A small helical binder for a bacterial DNA repair methyltransferase

An arginine on one of the target's helices sits in the middle of this binding site, offering a positive tip for salt bridges and a long carbon stem for packing. The target is a bacterial methylated-DNA--protein-cysteine methyltransferase, and the binder has 85 residues. All structures and outcomes here come from computation, and none from measurement.

Target sequence: MIIQTLLPSPIDDIIIQGSEKGVSYVGFYPPKNYSITALSEVTNDAILCAAAQLNEYFAKQRTTFTVPLDTQGTVFQQSVWQALLNVPYGELKTYGDIAKVLNNPKAVRAVGAANGKNPISIIVPCHRIIGANAKLTGYAGGLARKQWLLQHETG

Starting binder: HLSPAQRREIAMLRQRLRDLGALKKDVMEDLRRDFAEVRAALRAAGGRDPELKARMRALRKDLRDLIEYFEEMRRQILEALAAAQ

Predicted starting complex, target first:
């Protein structure tokens, strides 16, 4: 059963969705919207872990995450999202860098497409990836939130 | 006569072909929009902007790379399907 809750944040309310298998969505524009369970009433351990760690991240008390994740996606998408997890806090990589890590150096724009479909904002750090493909800015809440997150991590 | 394991492998490979096609459609639409934007900006600049010309060259490289990537991935999946049957 999917549980959905809201977490207040400096960049608007964050929607967190998950099941007993783990967190499946963190963001601002979920593709499927469920009834809201108040955070104080959530009993799902993965969602509670995500909420606590996101609070710590925004308080500058955490730079890495250990939240159990249950993402849905193609084999290619999953490989891209896994590679994103290795981009360190406060650092930037290009889509080309990720394509090279995946041994698919000709798949730069395809990596960008998968990056734009990242279901787990912040925790899977798609905001740390830059490039000429501005069309991917709408996936996680837009350029303003991305700029905020990058400034948060470097300041 | 196919085993249950062979049937699962064939189903997986067919799903990968469908996923590859969907990815190609998304990426080519995205690329097409970028070509249109840069072409329009070049026209507005009278065709003399070195930055926009460099962007056009990069888009042409993106197109070549994507065609090669998708052809290679499709070839690999079809070879695996033939071997599984």
């Amino acid at each position: 059963m999917i549980i959905q809750t809201l977490l207040p944040s400096p960049i608007d309310d964050i929607i967190i969705q998950g099941s007993e298998k783990g967190v499946s969505y963190v963001g601002f524009y979920p593709p499927k919207n469920y009834s809201i369970t108040a955070l104080s009433e959530v009993t799902n351990d993965a969602i509670l872990c995500a909420a606590a760690q996101l609070n710590e991240y925004f308080a500058k008390q955490r730079t890495t995450f250990t939240v159990p994740l249950d993402t849905q996606g193609t084999v290619f998408q999953q490989s891209v999202w896994q590679a994103l997890l290795n981009v360190p806090y406060g650092e930037l990589k290009t889509y080309g860098d990720i394509a090279k890590v995946l041994n698919n150096p000709k798949a730069v724009r395809a990596v960008g497409a998968a990056n734009g479909k990242n279901p787990i904002s912040i925790i899977v750090p798609c905001h740390r990836i830059i490039g000429a493909n501005a069309k991917l800015t709408g996936y996680a809440g837009g350029l303003a939130r991305k700029q905020w997150l990058l400034q948060h991590e470097t300041g | 006569h196919l085993s249950p394991a062979q049937r699962r492998e064939i189903a997986m490979l067919r799903q990968r072909l469908r996923d590859l096609g969907a990815l190609k459609k998304d990426v080519m639409e995205d690329l097409r929009r970028d070509f249109a934007e840069v072409r329009a900006a070049l026209r507005a600049a009278g065709g003399r902007d070195p930055e926009l010309k460099a962007r056009m060259r990069a888009l042409r490289k993106d197109l070549r790379d994507l065609i090669e990537y998708f052809e290679e991935m499709r070839r690999q999946i079809l070879e695996a399907l033939a071997a599984a049957q």

That arginine is the target's Arg109. The binder's Asp30, Asp34 and Asp62 form salt bridges with it, while Val27, Leu31 and Leu66 pack against it. Nearby, the binder's Asp65 and Glu68 pair with the target's Lys106, and its Asp26 with Lys117. Each mutant carries swaps in the binder and is compared with the working design, the best so far.

Where does a mutant with p.Leu23Ser, p.Glu37Asp and p.Asp65Asn land relative to the working design? Result: far below it in predicted binding. Leu23, in the first helix, packs against the target's Phe76 and Ala110; Asp65, in the second, pairs with Lys106; Glu37 has no lasting contact. The mutant cannot be placed reliably on the target. Lost nonpolar bulk or lost charge could be responsible.

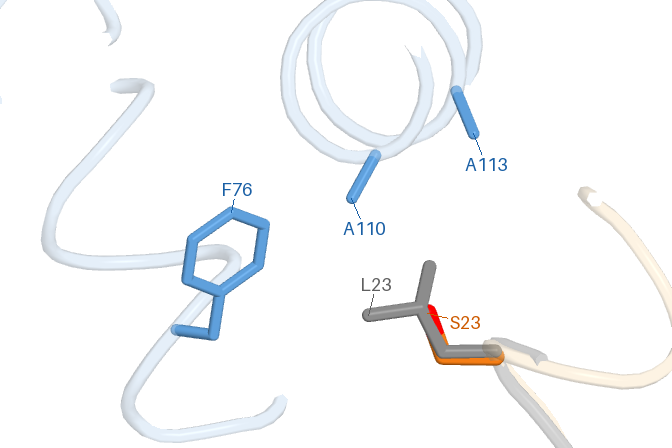
The swap p.Leu23Ser beside the target's Phe76, Ala110 and Ala113, with the old side chain gray, the new one orange and target residues blue. The close-ups each come from a single predicted structure, whose polar contacts are dashed; some don't hold up in repeat predictions, and the text doesn't count them.

True or false: together, p.Asp34Met, p.Glu37Arg and p.Tyr69Leu change predicted binding very little. Result: false; it deteriorates sharply, and no dependable pose emerges. The swaps remove an acid from Arg109, reverse a charge near a basic site, and take away the ring that rests on the target's Asn104, Lys106 and Ala107. Their effects cannot be separated.

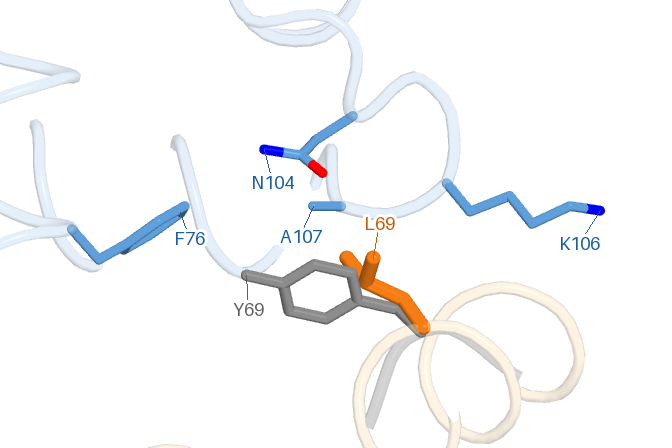
The swap p.Tyr69Leu, overlaid on the earlier pose, with the target's Phe76, Asn104, Lys106 and Ala107.

Is the combination of p.Asp34Glu, p.Asp62Glu and p.Tyr69Thr predicted to enhance affinity, reduce it or leave it alone? Result: strongly affinity-reducing, with the binder's placement uncertain. Both acids keep their charge but reach farther, which may disturb their pairing with Arg109. The loss of the Tyr69 ring is another suspect.

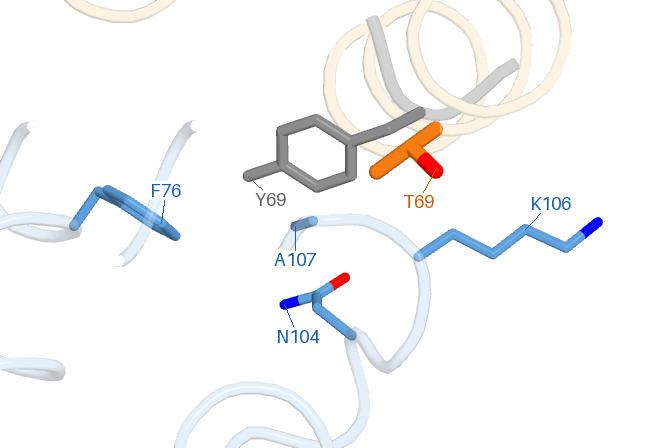
The swap p.Tyr69Thr with the target's Phe76, Asn104, Lys106 and Ala107.

Where does p.Asp34Glu land on its own? Result: on par in predicted binding, so Asp34 stays. Glutamate keeps the salt bridge to Arg109. The binder's Asp62 gains packing on that arginine, while Asp30 loses its bridge and Val27 leaves the target's Ala110. This swap alone therefore does not explain the previous mutant.

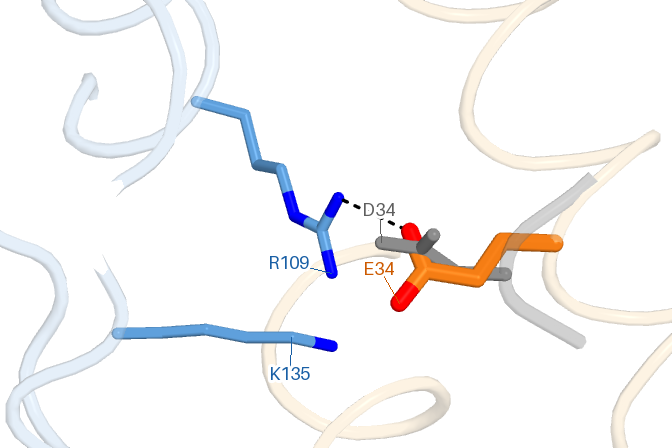
The swap p.Asp34Glu with the target's Arg109 and Lys135.

True or false: p.Asp62Val makes little difference to predicted binding. Result: false; it falls steeply. Asp62 reaches Arg109 from the second helix, and with valine there the complex has no trustworthy arrangement. The likely reason is that a nonpolar side chain cannot replace the salt bridge.

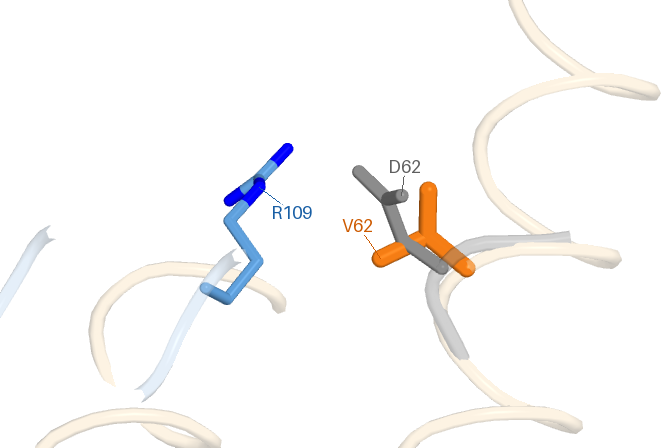
The swap p.Asp62Val with the target's Arg109.

How would you categorise the predicted effect of p.Asp65Glu on affinity? Result: strongly affinity-reducing. Asp65 both packs against Lys106 and pairs with its charge. Glutamate is still negative, yet the pose becomes uncertain, suggesting that side-chain length matters here.

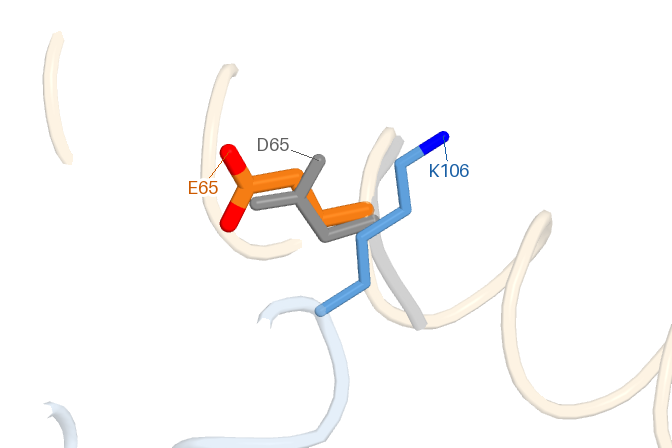
The swap p.Asp65Glu with the target's Lys106.

Does p.Asp65Ala land above the working design, below it or level with it? Result: far below in predicted binding, again without a reliable pose. Alanine suits a helix, but it offers Lys106 no charge and little surface.

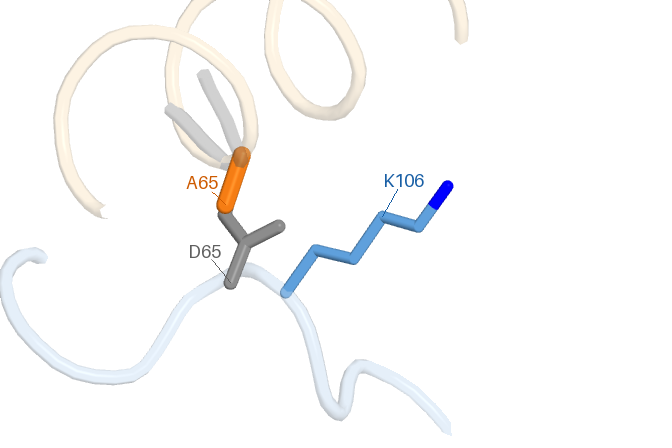
The swap p.Asp65Ala with the target's Lys106.

True or false: p.Asp65Thr leaves predicted binding much as it is. Result: false; it deteriorates greatly, and the binder finds no settled position. Threonine is polar and close to aspartate in size, but uncharged. Taken together, the swaps at 65 suggest that the spot beside Lys106 needs both a negative charge and a short reach.

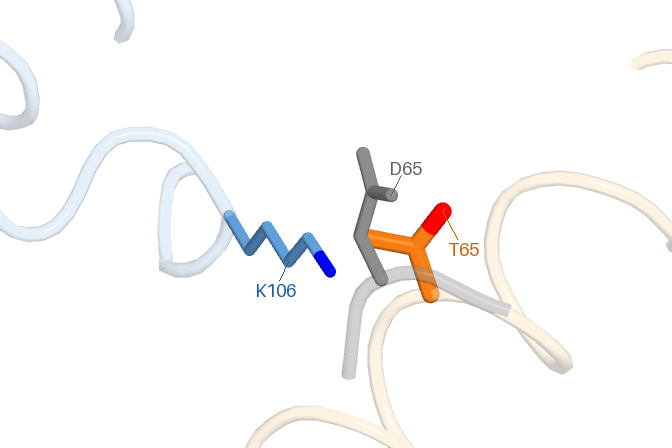
The swap p.Asp65Thr with the target's Lys106.

Is p.Leu66Val expected to be affinity-enhancing, affinity-reducing or neutral? Result: affinity-enhancing, and this mutant becomes the working design. Leucine and valine both pack against Arg109 from the second helix, so the contacts alone do not explain the gain. Perhaps the smaller side chain lets the arginine settle more comfortably among its acidic partners.

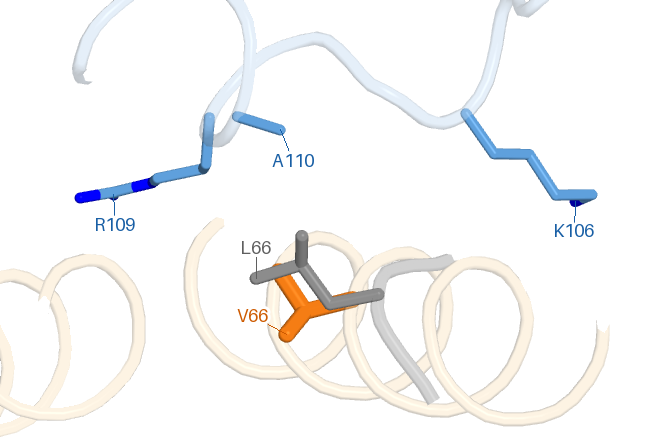
The swap p.Leu66Val with the target's Lys106, Arg109 and Ala110.

Where does p.Tyr69Phe land relative to this new working design? Result: on par in predicted binding, and it is not kept. Phenylalanine retains the packing on Asn104, Lys106 and Ala107 and also touches the target's Phe76 and Ala110. The hydroxyl appears dispensable, but broader contact brings no clear gain.

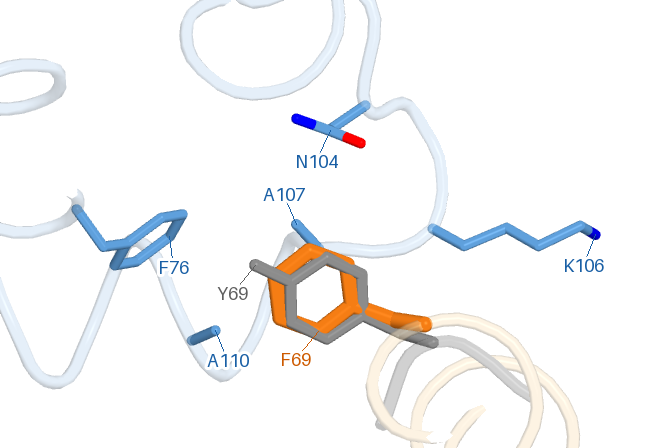
The swap p.Tyr69Phe with the target's Phe76, Asn104, Lys106, Ala107 and Ala110.

True or false: p.Asp26Glu hardly alters predicted binding. Result: false; it improves, and Glu26 joins Val66 in the working design. Either acid forms a salt bridge from the first helix to Lys117. Glutamate may reach the lysine more easily, and it generally favors a helix more than aspartate does.

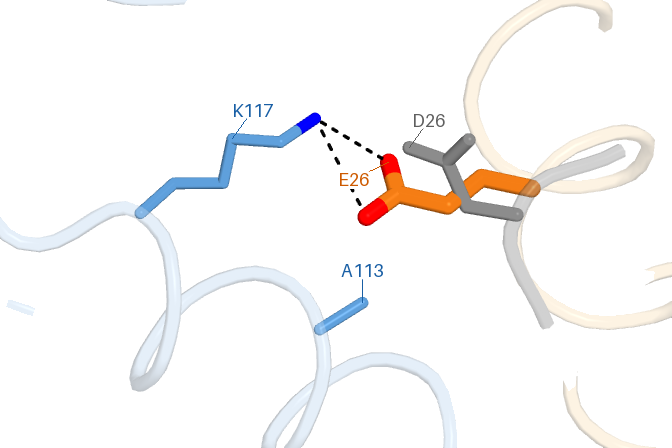
The swap p.Asp26Glu with the target's Ala113 and Lys117.

Which category fits the predicted affinity change for p.Leu59Met: enhancing, reducing or neutral? Result: strongly affinity-reducing. Both side chains only graze Arg109, so the contacts leave the drop unexplained. Branched leucine might support the second helix in a way that flexible methionine does not.

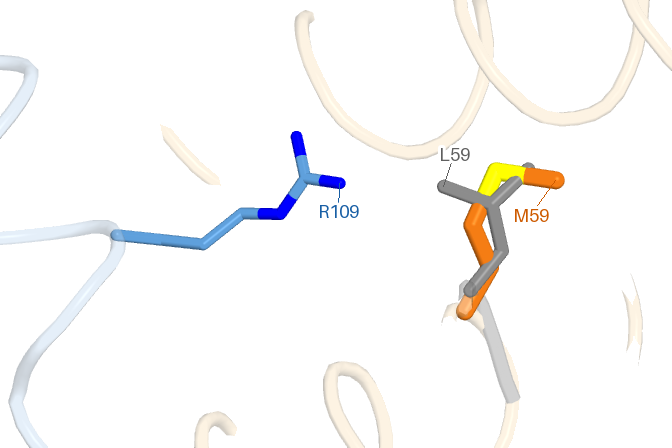
The swap p.Leu59Met with the target's Arg109.

Where does a mutant with p.Arg55Gln, p.Tyr69Phe and p.Met73Gln land? Result: above the working design in predicted binding, and all three swaps are carried forward. Met73 only brushes the target's Asn104, whereas Gln73 hydrogen-bonds to it. Phe69 again extends to Phe76 and Ala110, and the binder's Arg16 now packs on the target's Val75. Position 55 has no steady contact either way, though glutamine makes the binder less positive. Since Phe69 is neutral by itself, the hydrogen bond is an attractive explanation, but no mutant isolates it.

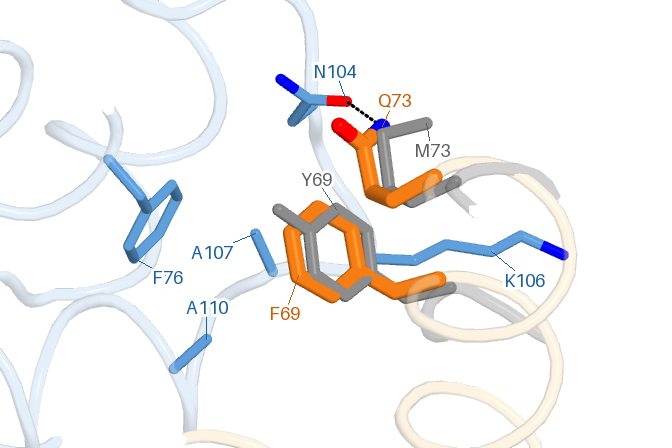
The swaps p.Tyr69Phe and p.Met73Gln with the target's Phe76, Asn104, Lys106, Ala107 and Ala110.

True or false: p.Arg8Gln changes predicted binding very little. Result: true, and Arg8 stays. Neither side chain engages the target from this early part of the first helix, so removing positive charge here seems unimportant.

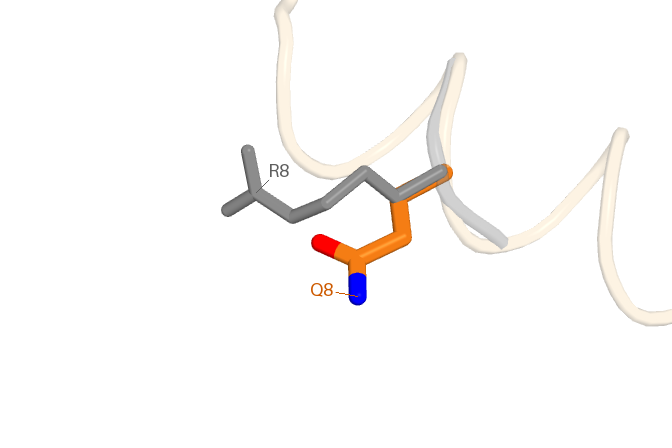
The swap p.Arg8Gln, with no target residue near enough to draw.

How should p.Gly47Asn be classed for predicted affinity? Result: affinity-neutral, and it is not adopted. Position 47 lies in a binder loop, away from the target before and after. Asparagine can often take the backbone shapes that glycine does, which may be why it is tolerated.

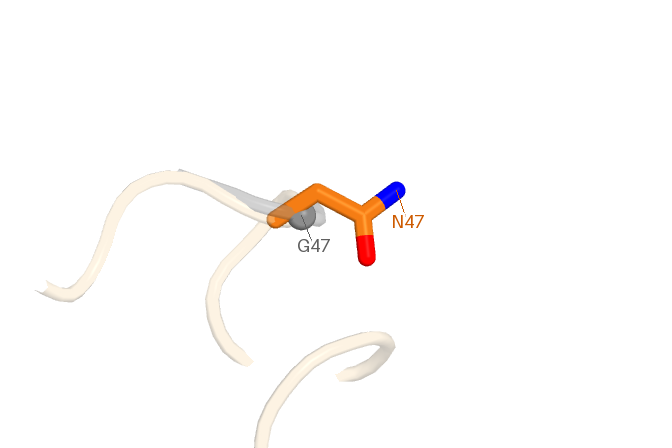
The swap p.Gly47Asn, with no target residue close by.

Where do p.Met12Ala, p.Gly47Asn and p.Glu71Gln land together? Result: on par in predicted binding, leaving the working design unchanged. These positions, in the first helix, the loop and the second helix, have no sustained target contact in either version.

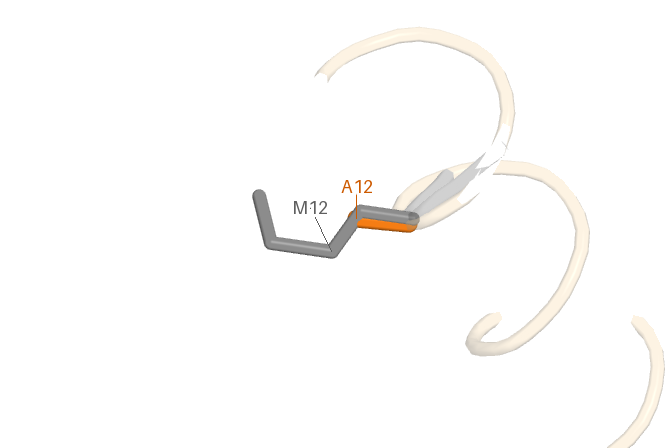
The swap p.Met12Ala, with no target residue within drawing range.

True or false: p.Ala22Pro has little effect on predicted binding. Result: true, and Ala22 remains. Neither residue holds a contact with the target. Proline usually disrupts a helix, however, so this outcome is weak assurance that the fold would tolerate it.

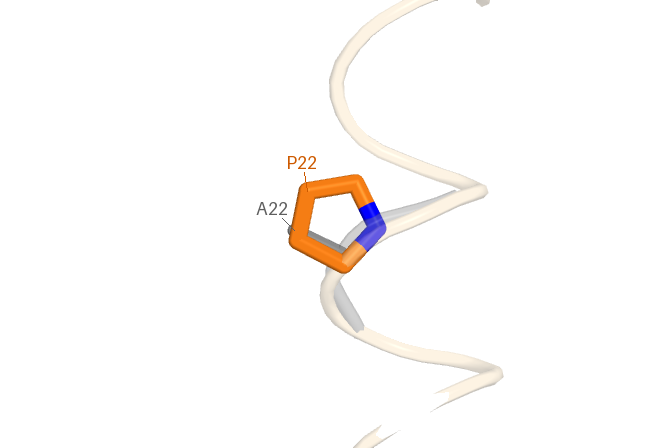
The swap p.Ala22Pro, with no target residue near enough to show.

The best design overall carries p.Asp26Glu, p.Arg55Gln, p.Leu66Val, p.Tyr69Phe and p.Met73Gln. It is predicted to bind far better than the starting binder, and its interface is modelled with confidence.

Final binder: HLSPAQRREIAMLRQRLRDLGALKKEVMEDLRRDFAEVRAALRAAGGRDPELKAQMRALRKDLRDVIEFFEEQRRQILEALAAAQ

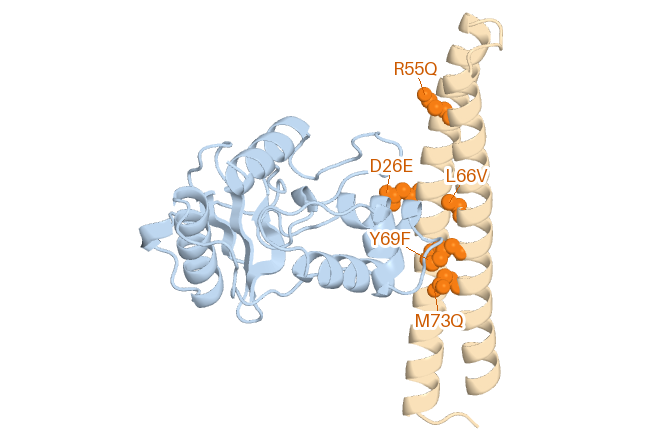
The whole final complex, with the target pale blue, the binder pale orange and side chains that differ from the start as orange spheres.

What, then, does this target want? The predictions favor acids facing its basic residues, each with a suitable reach. For the target's Arg109, that means aspartate at binder position 62 and either acid at 34, with nonpolar support from Val27, Leu31 and a compact Val66. For Lys106, it means Glu68 and specifically aspartate at 65, although Asp65 shows only packing in the final model. For Lys117, glutamate at 26 is preferred.

Around these charges, the favored design lays the binder's Leu23 and an aromatic ring at 69 against the target's Phe76, offers Gln73 to Asn104, and rests Arg16 and Asp19 on Val75 and Thr74. The predictions argue against removing the acid at 62, replacing Asp65 even with glutamate, or putting methionine at 59. Giving up Leu23 or the ring at 69 also looks risky, though those swaps appear only in combinations. Swaps confined to positions away from the target bring no predicted gain.